A phenylalanine on one strand of the target anchors this site, with side chains from both CDR1 and CDR2 of the starting nanobody gathered around it. The target is a DUF4829 domain-containing protein from Megamonas hypermegale, or possibly one domain of it.

Target sequence: MKEDFIMKYKKSIFTLFILLFILYIYSSDNYSQSENQAIPYHDYIVDVITTKSAYNDKYSAHIPKEVFHALNQARYQNTVDTAAKVTVDIKQENYSIENGWGYLYPLSTTWQNLLIYDCTMNYTINFYDTNNELISQINNQIHFIIHQAKNDDSWFIVQYHEEP

Starting nanobody: EVQLVESGGGLVQPGRSLTLSCAASGFDVRFYVTGWYRQAPGKQRELVAAIFLSLTPYADSVKGRFTISRDNAKNSIYLQMNSLRPEDTALYYCAKPKDPTDPSLEPSAMAYWGQGTQVTVSS

Backbone model:
């Protein structure tokens, strides 16, 4: 009688714990599975590097002014003859994506997640004259961090580092 | 030099509204997680609302009543507080992290704080 009551109580608690654990796993799995849309940072970075345009609202949407000038081809104006055309060849690119906010605030009813991209890109800048002949090539490696609002075109390059 | 200056606090009756302002200098509010935090007497500092990109996370206790916003041209963030309750009484702070790559909203991740503006909600 007493032992049967204790076993029924233990089974009820165990069943509740299992149900709470299953709900937790299901919520975490669904939360993770709904998230990844690629952003066009590849084409954006190539445009930043190669453009002859000044820094404007197109660029300020995704990159600080200082980073724009640090990446842009105009930085070579004193070491490369005036180029008619500038292109970029991407040699190798690695990246990873992880969630930034969802885990820190588990009781939030908001599904607003910050996604963090950790990116490394090896590239070559090619400078051509008006006769389409190669003037110079410069090889670079950059590491940069991107923050993105999940499922949104709202994103920033928040850090970069360029190897000497 | 980074500075954050809060304003707009005061004494108000329950159910009324206030707007808090945070004027930032020495950094661009677009590129940092920036937020409102509050501390009631004898309590730990807690997140109220934050803003970064298009994201605006809120503490559950203020969701639906408070709205955070940003004006990039004025380099400022705002907190519209509606339907104020006595439990909203606290010193309200504006804060940002040291590193633009730090996504944490925890008070311990914030490196720069304003001096705070007092909000008191009582009859």
């Amino acid at each position: 009688m007493k032992e049967d009551f204790i076993m029924k109580y233990k089974k009820s608690i165990f069943t509740l714990f299992i149900l709470l654990f299953i709900l937790y796993i299901y919520s975490s799995d669904n939360y993770s599975q709904s998230e990844n849309q690629a952003i066009p940072y590849h084409d954006y970075i190539v445009d930043v590097i190669t453009t002859k345009s000044a820094y404007n609202d197109k660029y300020s949407a995704h990159i600080p002014k200082e980073v724009f000038h640090a990446l842009n081809q105009a930085r070579y104006q004193n070491t490369v003859d005036t180029a008619a055309k500038v292109t970029v060849d991407i040699k190798q690119e690695n990246y990873s994506i992880e969630n930034g906010w969802g885990y820190l605030y588990p009781l939030s009813t908001t599904w607003q997640n910050l996604l963090i991209y950790d990116c490394t890109m090896n590239y070559t800048i090619n400078f051509y004259d008006t006769n389409n002949e190669l003037i110079s090539q410069i090889n670079n490696q950059i590491h940069f961090i991107i923050h993105q609002a999940k499922n949104d075109d709202s994103w920033f390059i928040v850090q970069y580092h360029e190897e000497p | 030099e980074v500075q954050l200056v809060e304003s707009g606090g005061g004494l108000v009756q329950p159910g009324r509204s206030l707007t808090l302002s945070c004027a930032a200098s020495g950094f661009d509010v677009r590129f940092y997680v920036t937020g409102w935090y509050r501390q009631a007497p004898g309590k730990q500092r807690e997140l109220v609302a934050a803003i970064f990109l298009s994201l605006t996370p809120y503490a559950d206790s203020v969701k639906g009543r408070f709205t955070i916003s940003r004006d990039n041209a004025k380099n400022s963030i705002y907190l519209q507080m509606n339907s104020l309750r006595p439990e909203d009484t606290a010193l309200y702070y504006c804060a940002k992290p040291k590193d633009p790559t730090d996504p944490s909203l925890e008070p311990s991740a914030m490196a720069y704080w304003g001096q705070g503006t007092q909000v008191t909600v009582s009859s």

That residue is target Phe156. Numbering runs sequentially along each chain and follows no antibody scheme. Every structure and every effect on binding here comes from computation, with no experiment behind it. Each variant is built from and compared with the working design, the best one so far.

## Design 1: L55S

Binder Leu55, in CDR2, rests against target Asn113, Leu114 and Ala149. With L55S, the nanobody is predicted to bind far more weakly. No reliable pose emerges, probably because serine is too small and polar to cover this patch.

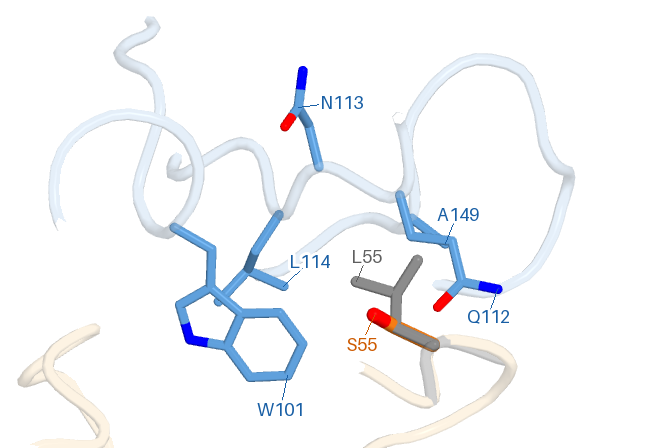
L55S overlaid on the earlier pose near target Asn113, Leu114 and Ala149, with the old side chain gray, the new one orange and target residues blue. The close-ups each come from a single predicted structure, whose polar contacts are dashed; some don't hold up in repeat predictions, and the text doesn't count them.

## Design 2: F52K and P103I

Binder Phe52, in CDR2, contacts target His147 and Phe156, while Pro103, in CDR3, meets target Ile116. Changing them to lysine and isoleucine ranks far lower and leaves the binder's placement uncertain. A charge in place of the ring is a plausible cause, though the changes are not separated.

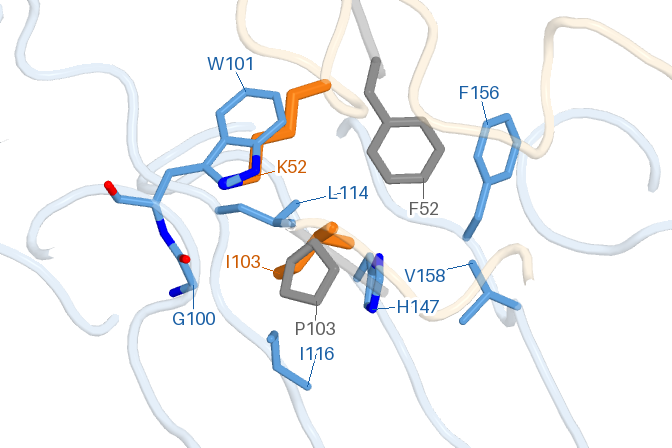
F52K and P103I overlaid on the earlier pose, with target Ile116, His147 and Phe156.

## Design 3: R30T

Arg30 in CDR1 only grazes target Ser60 and Phe156. Threonine here gives much weaker predicted binding, with no dependable pose. Such light contacts do not explain so large a loss.

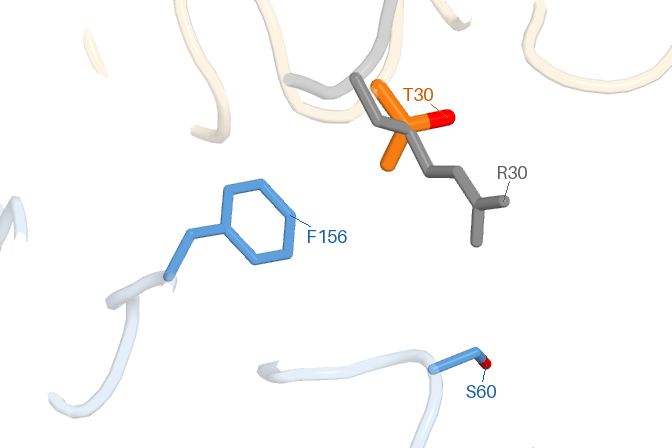
R30T on the earlier pose, beside target Ser60 and Phe156.

## Design 4: R30M and F52N

Methionine replaces binder Arg30, at the edge of target Ser60 and Phe156, and asparagine replaces the Phe52 ring that lies on target His147 and Phe156. The pair ranks far lower. The complex cannot be modelled with confidence, and either the lost ring or the lost arginine could be responsible.

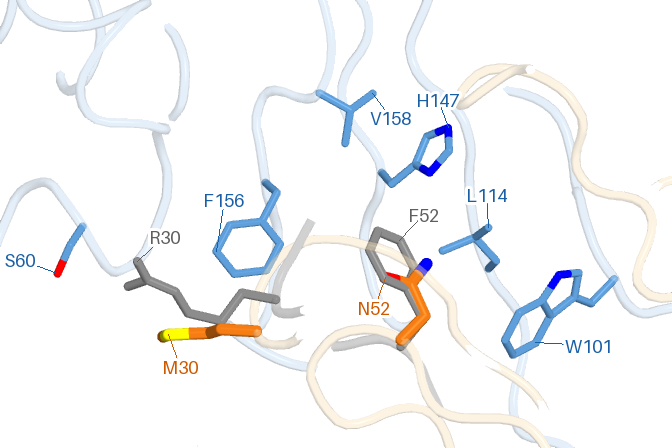
R30M and F52N on the earlier pose, with target Ser60, His147 and Phe156.

## Design 5: F52R

Binder Phe52, against target His147 and Phe156, now changes alone, to arginine. Predicted binding is far weaker, and no clear pose forms. The likely reason is that a flexible, charged side chain substitutes poorly for a ring on this aromatic surface.

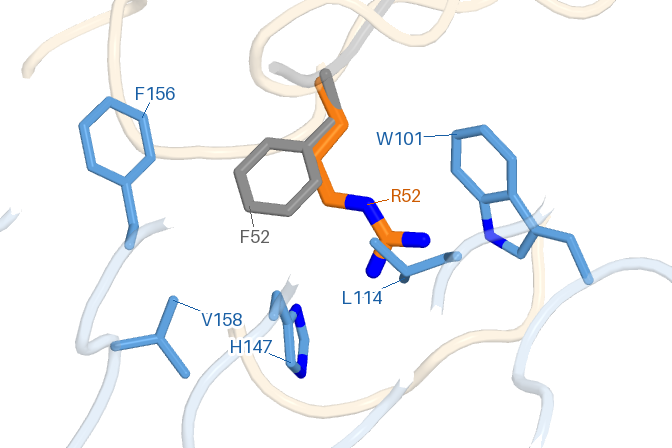
F52R on the earlier pose, near target Leu114, His147 and Phe156.

## Design 6: P103V

Pro103 in CDR3, which touches target Ile116, becomes valine. This variant is predicted to bind far more tightly and becomes the working design. Val103 nestles against target Trp111 and Leu114, with a backbone hydrogen bond to Trp111. Elsewhere, binder Arg30 gains a hydrogen bond to the backbone of target Ser60. Valine stays hydrophobic while lifting proline's backbone constraint, which may let CDR3 settle against the target loop.

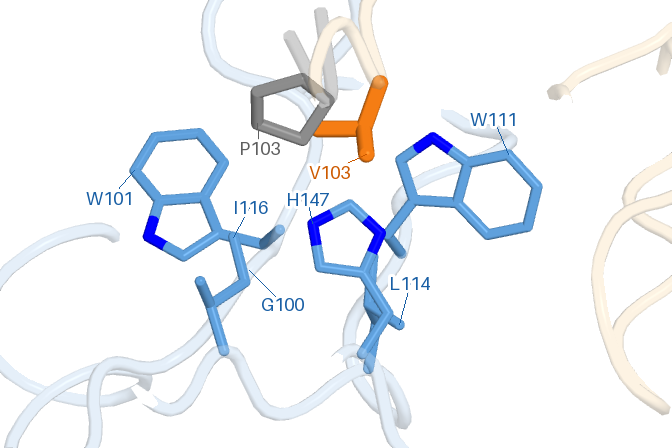
P103V with target Trp111, Leu114 and Ile116.

## Design 7: F52Y and P57K

Both changes lie in CDR2, where Phe52 now contacts target Trp111, Leu114 and His147, and Pro57 contacts target Thr109 and Trp111. The tyrosine and lysine version ranks higher, so both changes join Val103 in the working design.

Tyr52 keeps the ring's contacts, reaches target Phe156 and hydrogen bonds to His147. Lys57 lies along target Ser108 and Trp111, bonding to Gln112 and the backbone of Leu107 and Thr110. Binder Leu105 and Glu106 also gain hydrogen bonds to target Thr109. Adding polar bonds while preserving the packing probably helps, but neither change can be credited alone.

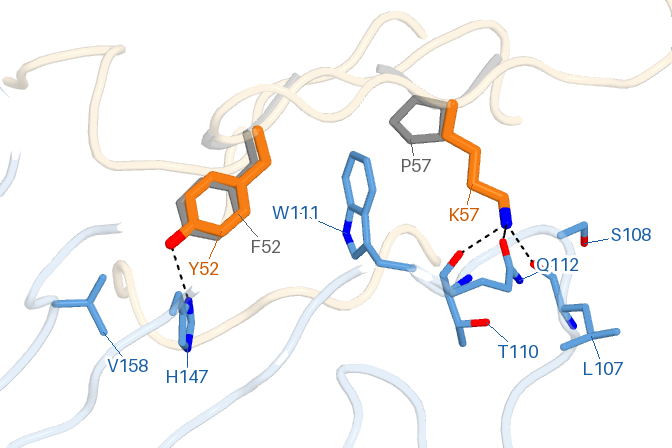
F52Y and P57K with target Leu107, Thr110, Trp111, Gln112 and His147.

## Design 8: Y52L and V103G

Binder Tyr52 and Val103 share target Trp111 and Leu114, and the tyrosine also reaches His147 and Phe156. Shrinking them to leucine and glycine weakens predicted binding greatly. The pose shifts: Leu52 meets target Tyr105, Gly103 makes a backbone hydrogen bond to target Tyr103, and binder Ser54 and Lys57 lose contacts. The smaller residues probably leave the center of the interface underfilled.

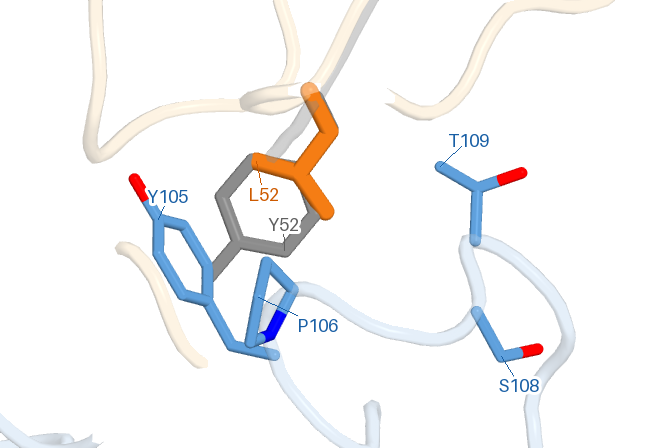
Y52L near target Tyr105 and Pro106, with the old binder overlaid on the new pose.

## Design 9: Y52V

Valine replaces binder Tyr52, which spans target Trp111, Leu114, His147 and Phe156. The design ranks far lower. In a shifted pose, Val52 has no lasting partner, and other binder residues lose contacts with target Phe156, Ser154 and Thr109. Hydrophobicity without the ring's reach appears insufficient.

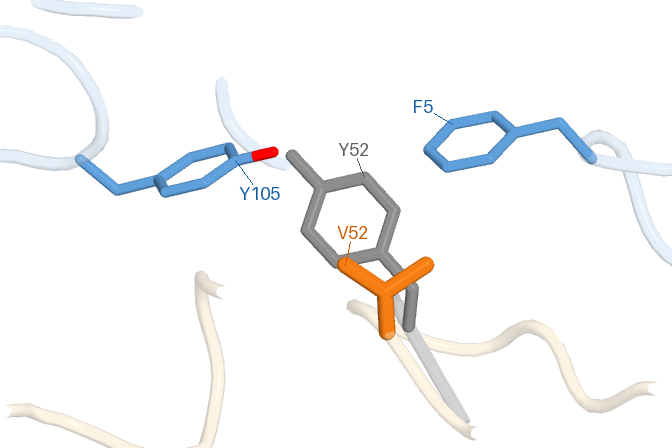
Y52V with target Phe5 and Tyr105, the old binder overlaid on the new pose.

## Design 10: S54I

Ser54 in CDR2 hydrogen bonds to target Asp152 and has a backbone hydrogen bond to Ser154. The isoleucine variant is predicted to bind much more weakly and finds no convincing pose. Its side chain cannot donate a bond to the aspartate and may crowd this polar spot.

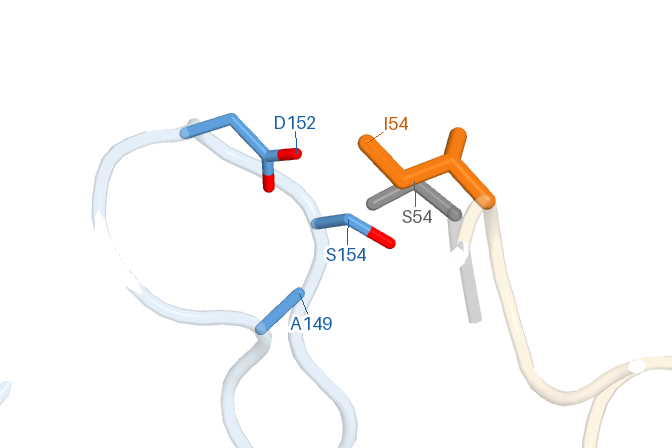
S54I on the earlier pose, with target Ala149, Asp152 and Ser154.

## Design 11: Y52T

Threonine takes the place of binder Tyr52, which hydrogen bonds to target His147 amid Trp111, Leu114 and Phe156. The result ranks far below the working design, with its pose unresolved. A hydroxyl on so short a side chain presumably cannot reproduce tyrosine's bond or its packing.

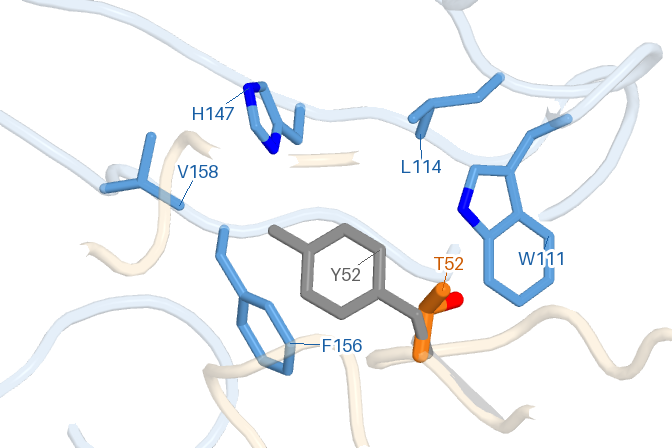
Y52T on the earlier pose, among target Trp111, Leu114, His147 and Phe156.

## Design 12: F31M and A50Y

Phe31 in CDR1 sits against target Ile63, Pro64 and Phe156, and Ala50 in CDR2 against target Trp111. With methionine and tyrosine there, predicted binding falls sharply. The nanobody docks differently, placing Met31 on target Gly100, Trp101, Leu114, Ile116 and His147, while Tyr50 just brushes target His161. Losing one ring and crowding Trp111 with another may both contribute.

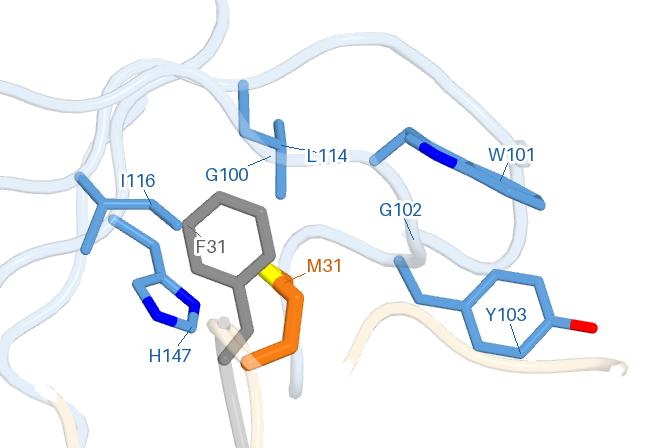
F31M near target Trp101, Leu114 and Ile116, with the old binder overlaid on the new pose.

## Design 13: R30I and L53D

Binder Arg30 contacts target Ser60 and Phe156, and Leu53 in CDR2 covers target His147, Gln148, Ser154, Trp155 and Phe156. Substituting isoleucine and aspartate ranks far lower, and no trustworthy pose results. Burying a carboxylate against these strands is likely costly, although losing arginine's hydrogen bond could also matter.

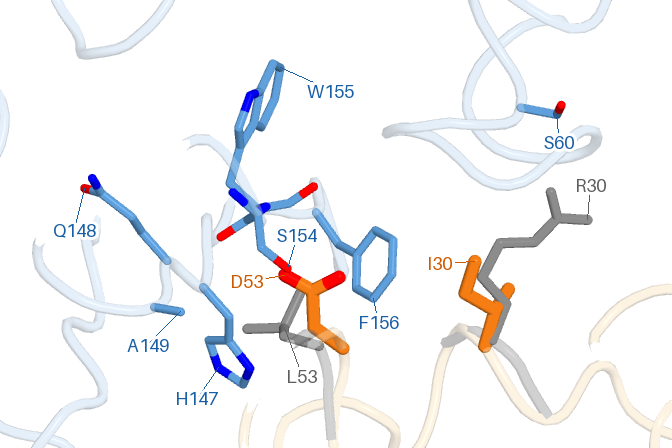
R30I and L53D on the earlier pose, with target Ser60, His147, Trp155 and Phe156.

## Design 14: V33N and L105P

Val33 in CDR1 and Leu105 in CDR3 both touch target Trp111, and Leu105 also bonds backbone to backbone with target Thr109. The variant with asparagine and proline is predicted to bind far more weakly. Its placement is uncertain. Proline may disrupt the backbone pairing, and asparagine may be too polar beside the tryptophan.

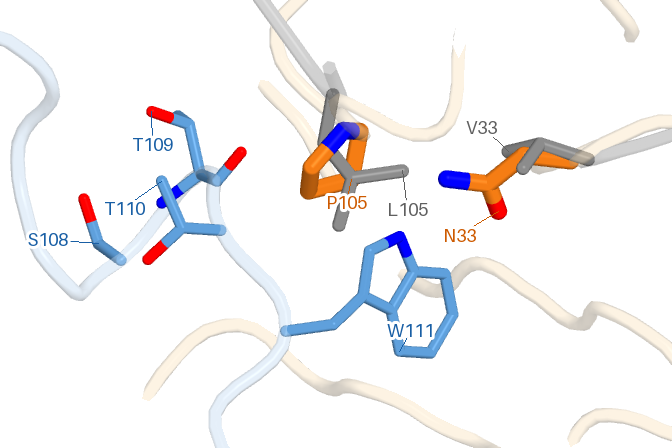
V33N and L105P on the earlier pose, beside target Thr109 and Trp111.

## Design 15: F31M and L55W

Methionine replaces binder Phe31, on target Ile63, Pro64 and Phe156, and tryptophan replaces binder Leu55, on target Trp111, Asn113, Leu114 and Ala149. This design ranks lower. In a different pose, Met31 lies around target Trp101 and Ile116, and Trp55 meets target His143 and His161. Both designs containing F31M dock differently, suggesting that Phe31 helps set the orientation, though neither isolates it.

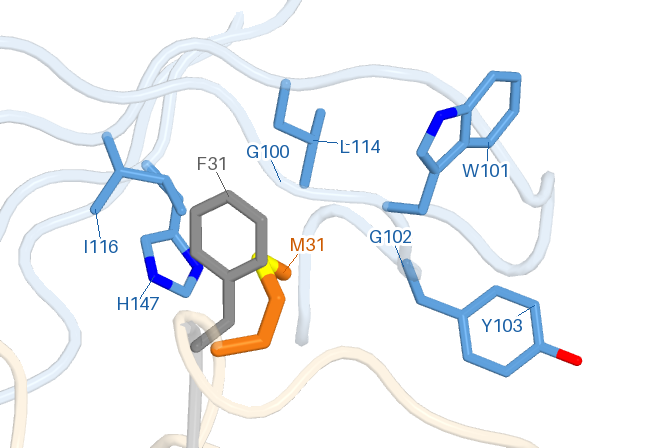
F31M with target Trp101, Gly102 and Ile116, the old binder overlaid on the new pose.

## Design 16: S54R and E106T

Binder Ser54 bonds to target Asp152 and Ser154, while Glu106 in CDR3 touches target Tyr105 and bonds to Thr109. Arginine and threonine at these positions make predicted binding much weaker. The pose slips, and neither new residue holds a steady contact. Arginine could pair with an aspartate in principle, but it may be too long here.

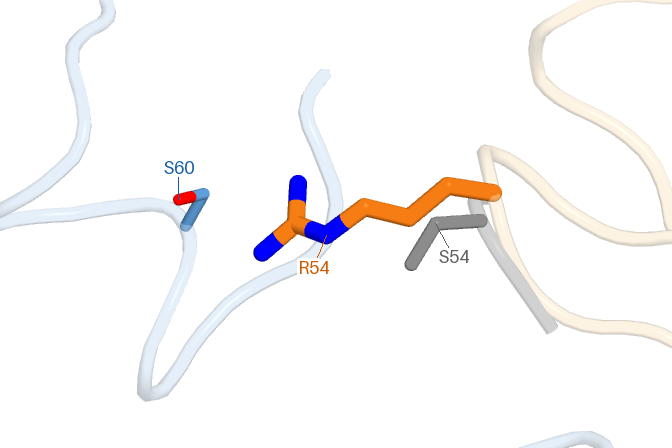
S54R and target Ser60, with the old binder overlaid on the new pose.

## Design 17: P100L and V103P

In CDR3, Pro100, on target Val158, becomes leucine, and Val103, on target Trp111 and Leu114, returns to proline. The combination ranks lower. Leu100 adds target Pro64, and binder Phe31 gains target Ser60. Pro103 keeps the backbone bond to target Trp111 but packs against Leu114 and His147. Binder Val33 loses target Trp111, and Tyr52 loses target Phe156. Looser packing around these aromatics may explain the drop, consistent with valine's advantage in design 6.

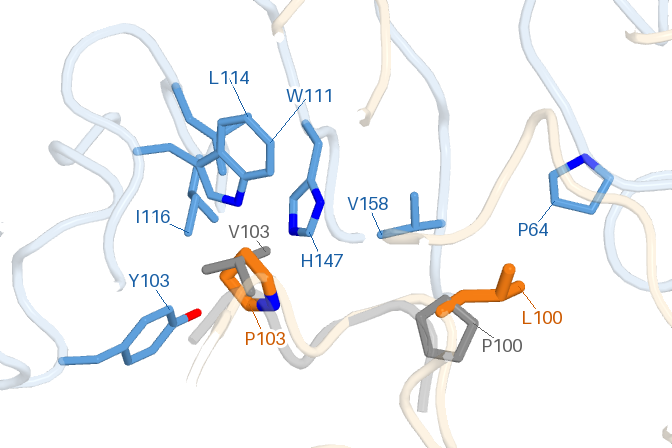
P100L and V103P with target Pro64, Trp111, Leu114 and Val158.

## Design 18: R30W

Binder Arg30 lies against target Ser60 and Phe156 and bonds to the Ser60 backbone. With tryptophan, predicted binding is essentially unchanged, and the working design keeps arginine. Trp30 retains target Phe156 and bonds to the backbone of target Ala61, while binder Glu106 loses target Tyr105. A large hydrogen bond donor seems able to stand in for arginine, as the short threonine does not.

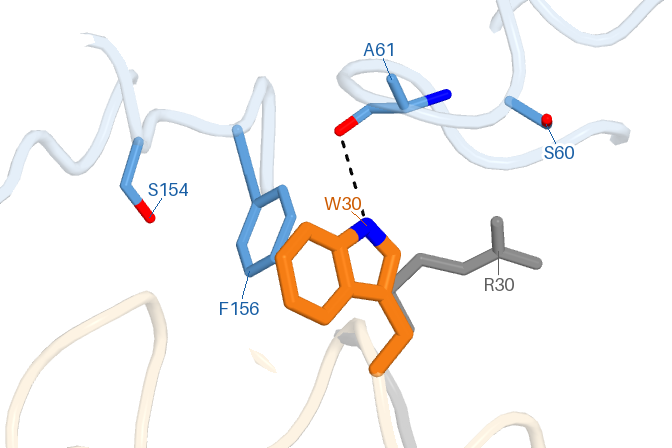
R30W with target Ser60, Ala61 and Phe156.

## What the predictions favor

The best design carries F52Y, P57K and P103V. It ranks far above the start, and its interface is modelled with confidence.

Its sequence: EVQLVESGGGLVQPGRSLTLSCAASGFDVRFYVTGWYRQAPGKQRELVAAIYLSLTKYADSVKGRFTISRDNAKNSIYLQMNSLRPEDTALYYCAKPKDPTDVSLEPSAMAYWGQGTQVTVSS

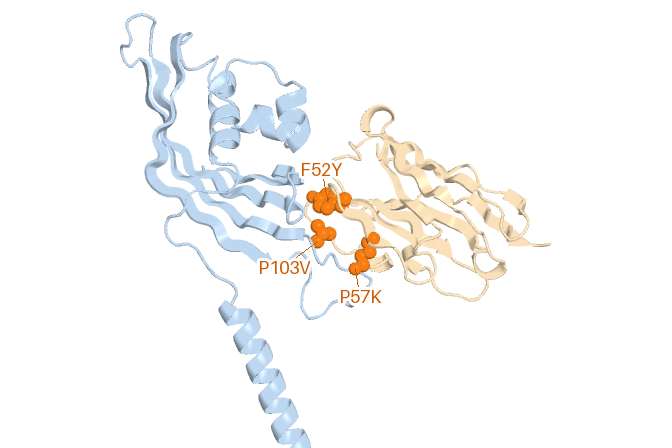
The whole final complex, with the target pale blue, the binder pale orange and the side chains changed by F52Y, P57K and P103V as orange spheres.

The predictions favor a binder that bridges the target's strand surface at His147 and Phe156 and its loop around Trp111. An aromatic ring at binder position 52 joins the two, with tyrosine adding a hydrogen bond. Around it, they favor valine over proline at 103, leucine at 55, a small polar serine at 54, and a large donor such as arginine or tryptophan at 30.

The support for binder Phe31 and Leu53 on the Phe156 side, and for Val33, Ala50, Lys57, Leu105 and Glu106 along the target loop, comes from paired changes and is less certain for each residue. The models argue against small, aliphatic or charged replacements at binder position 52, bulk at 54, serine at 55 and threonine at 30.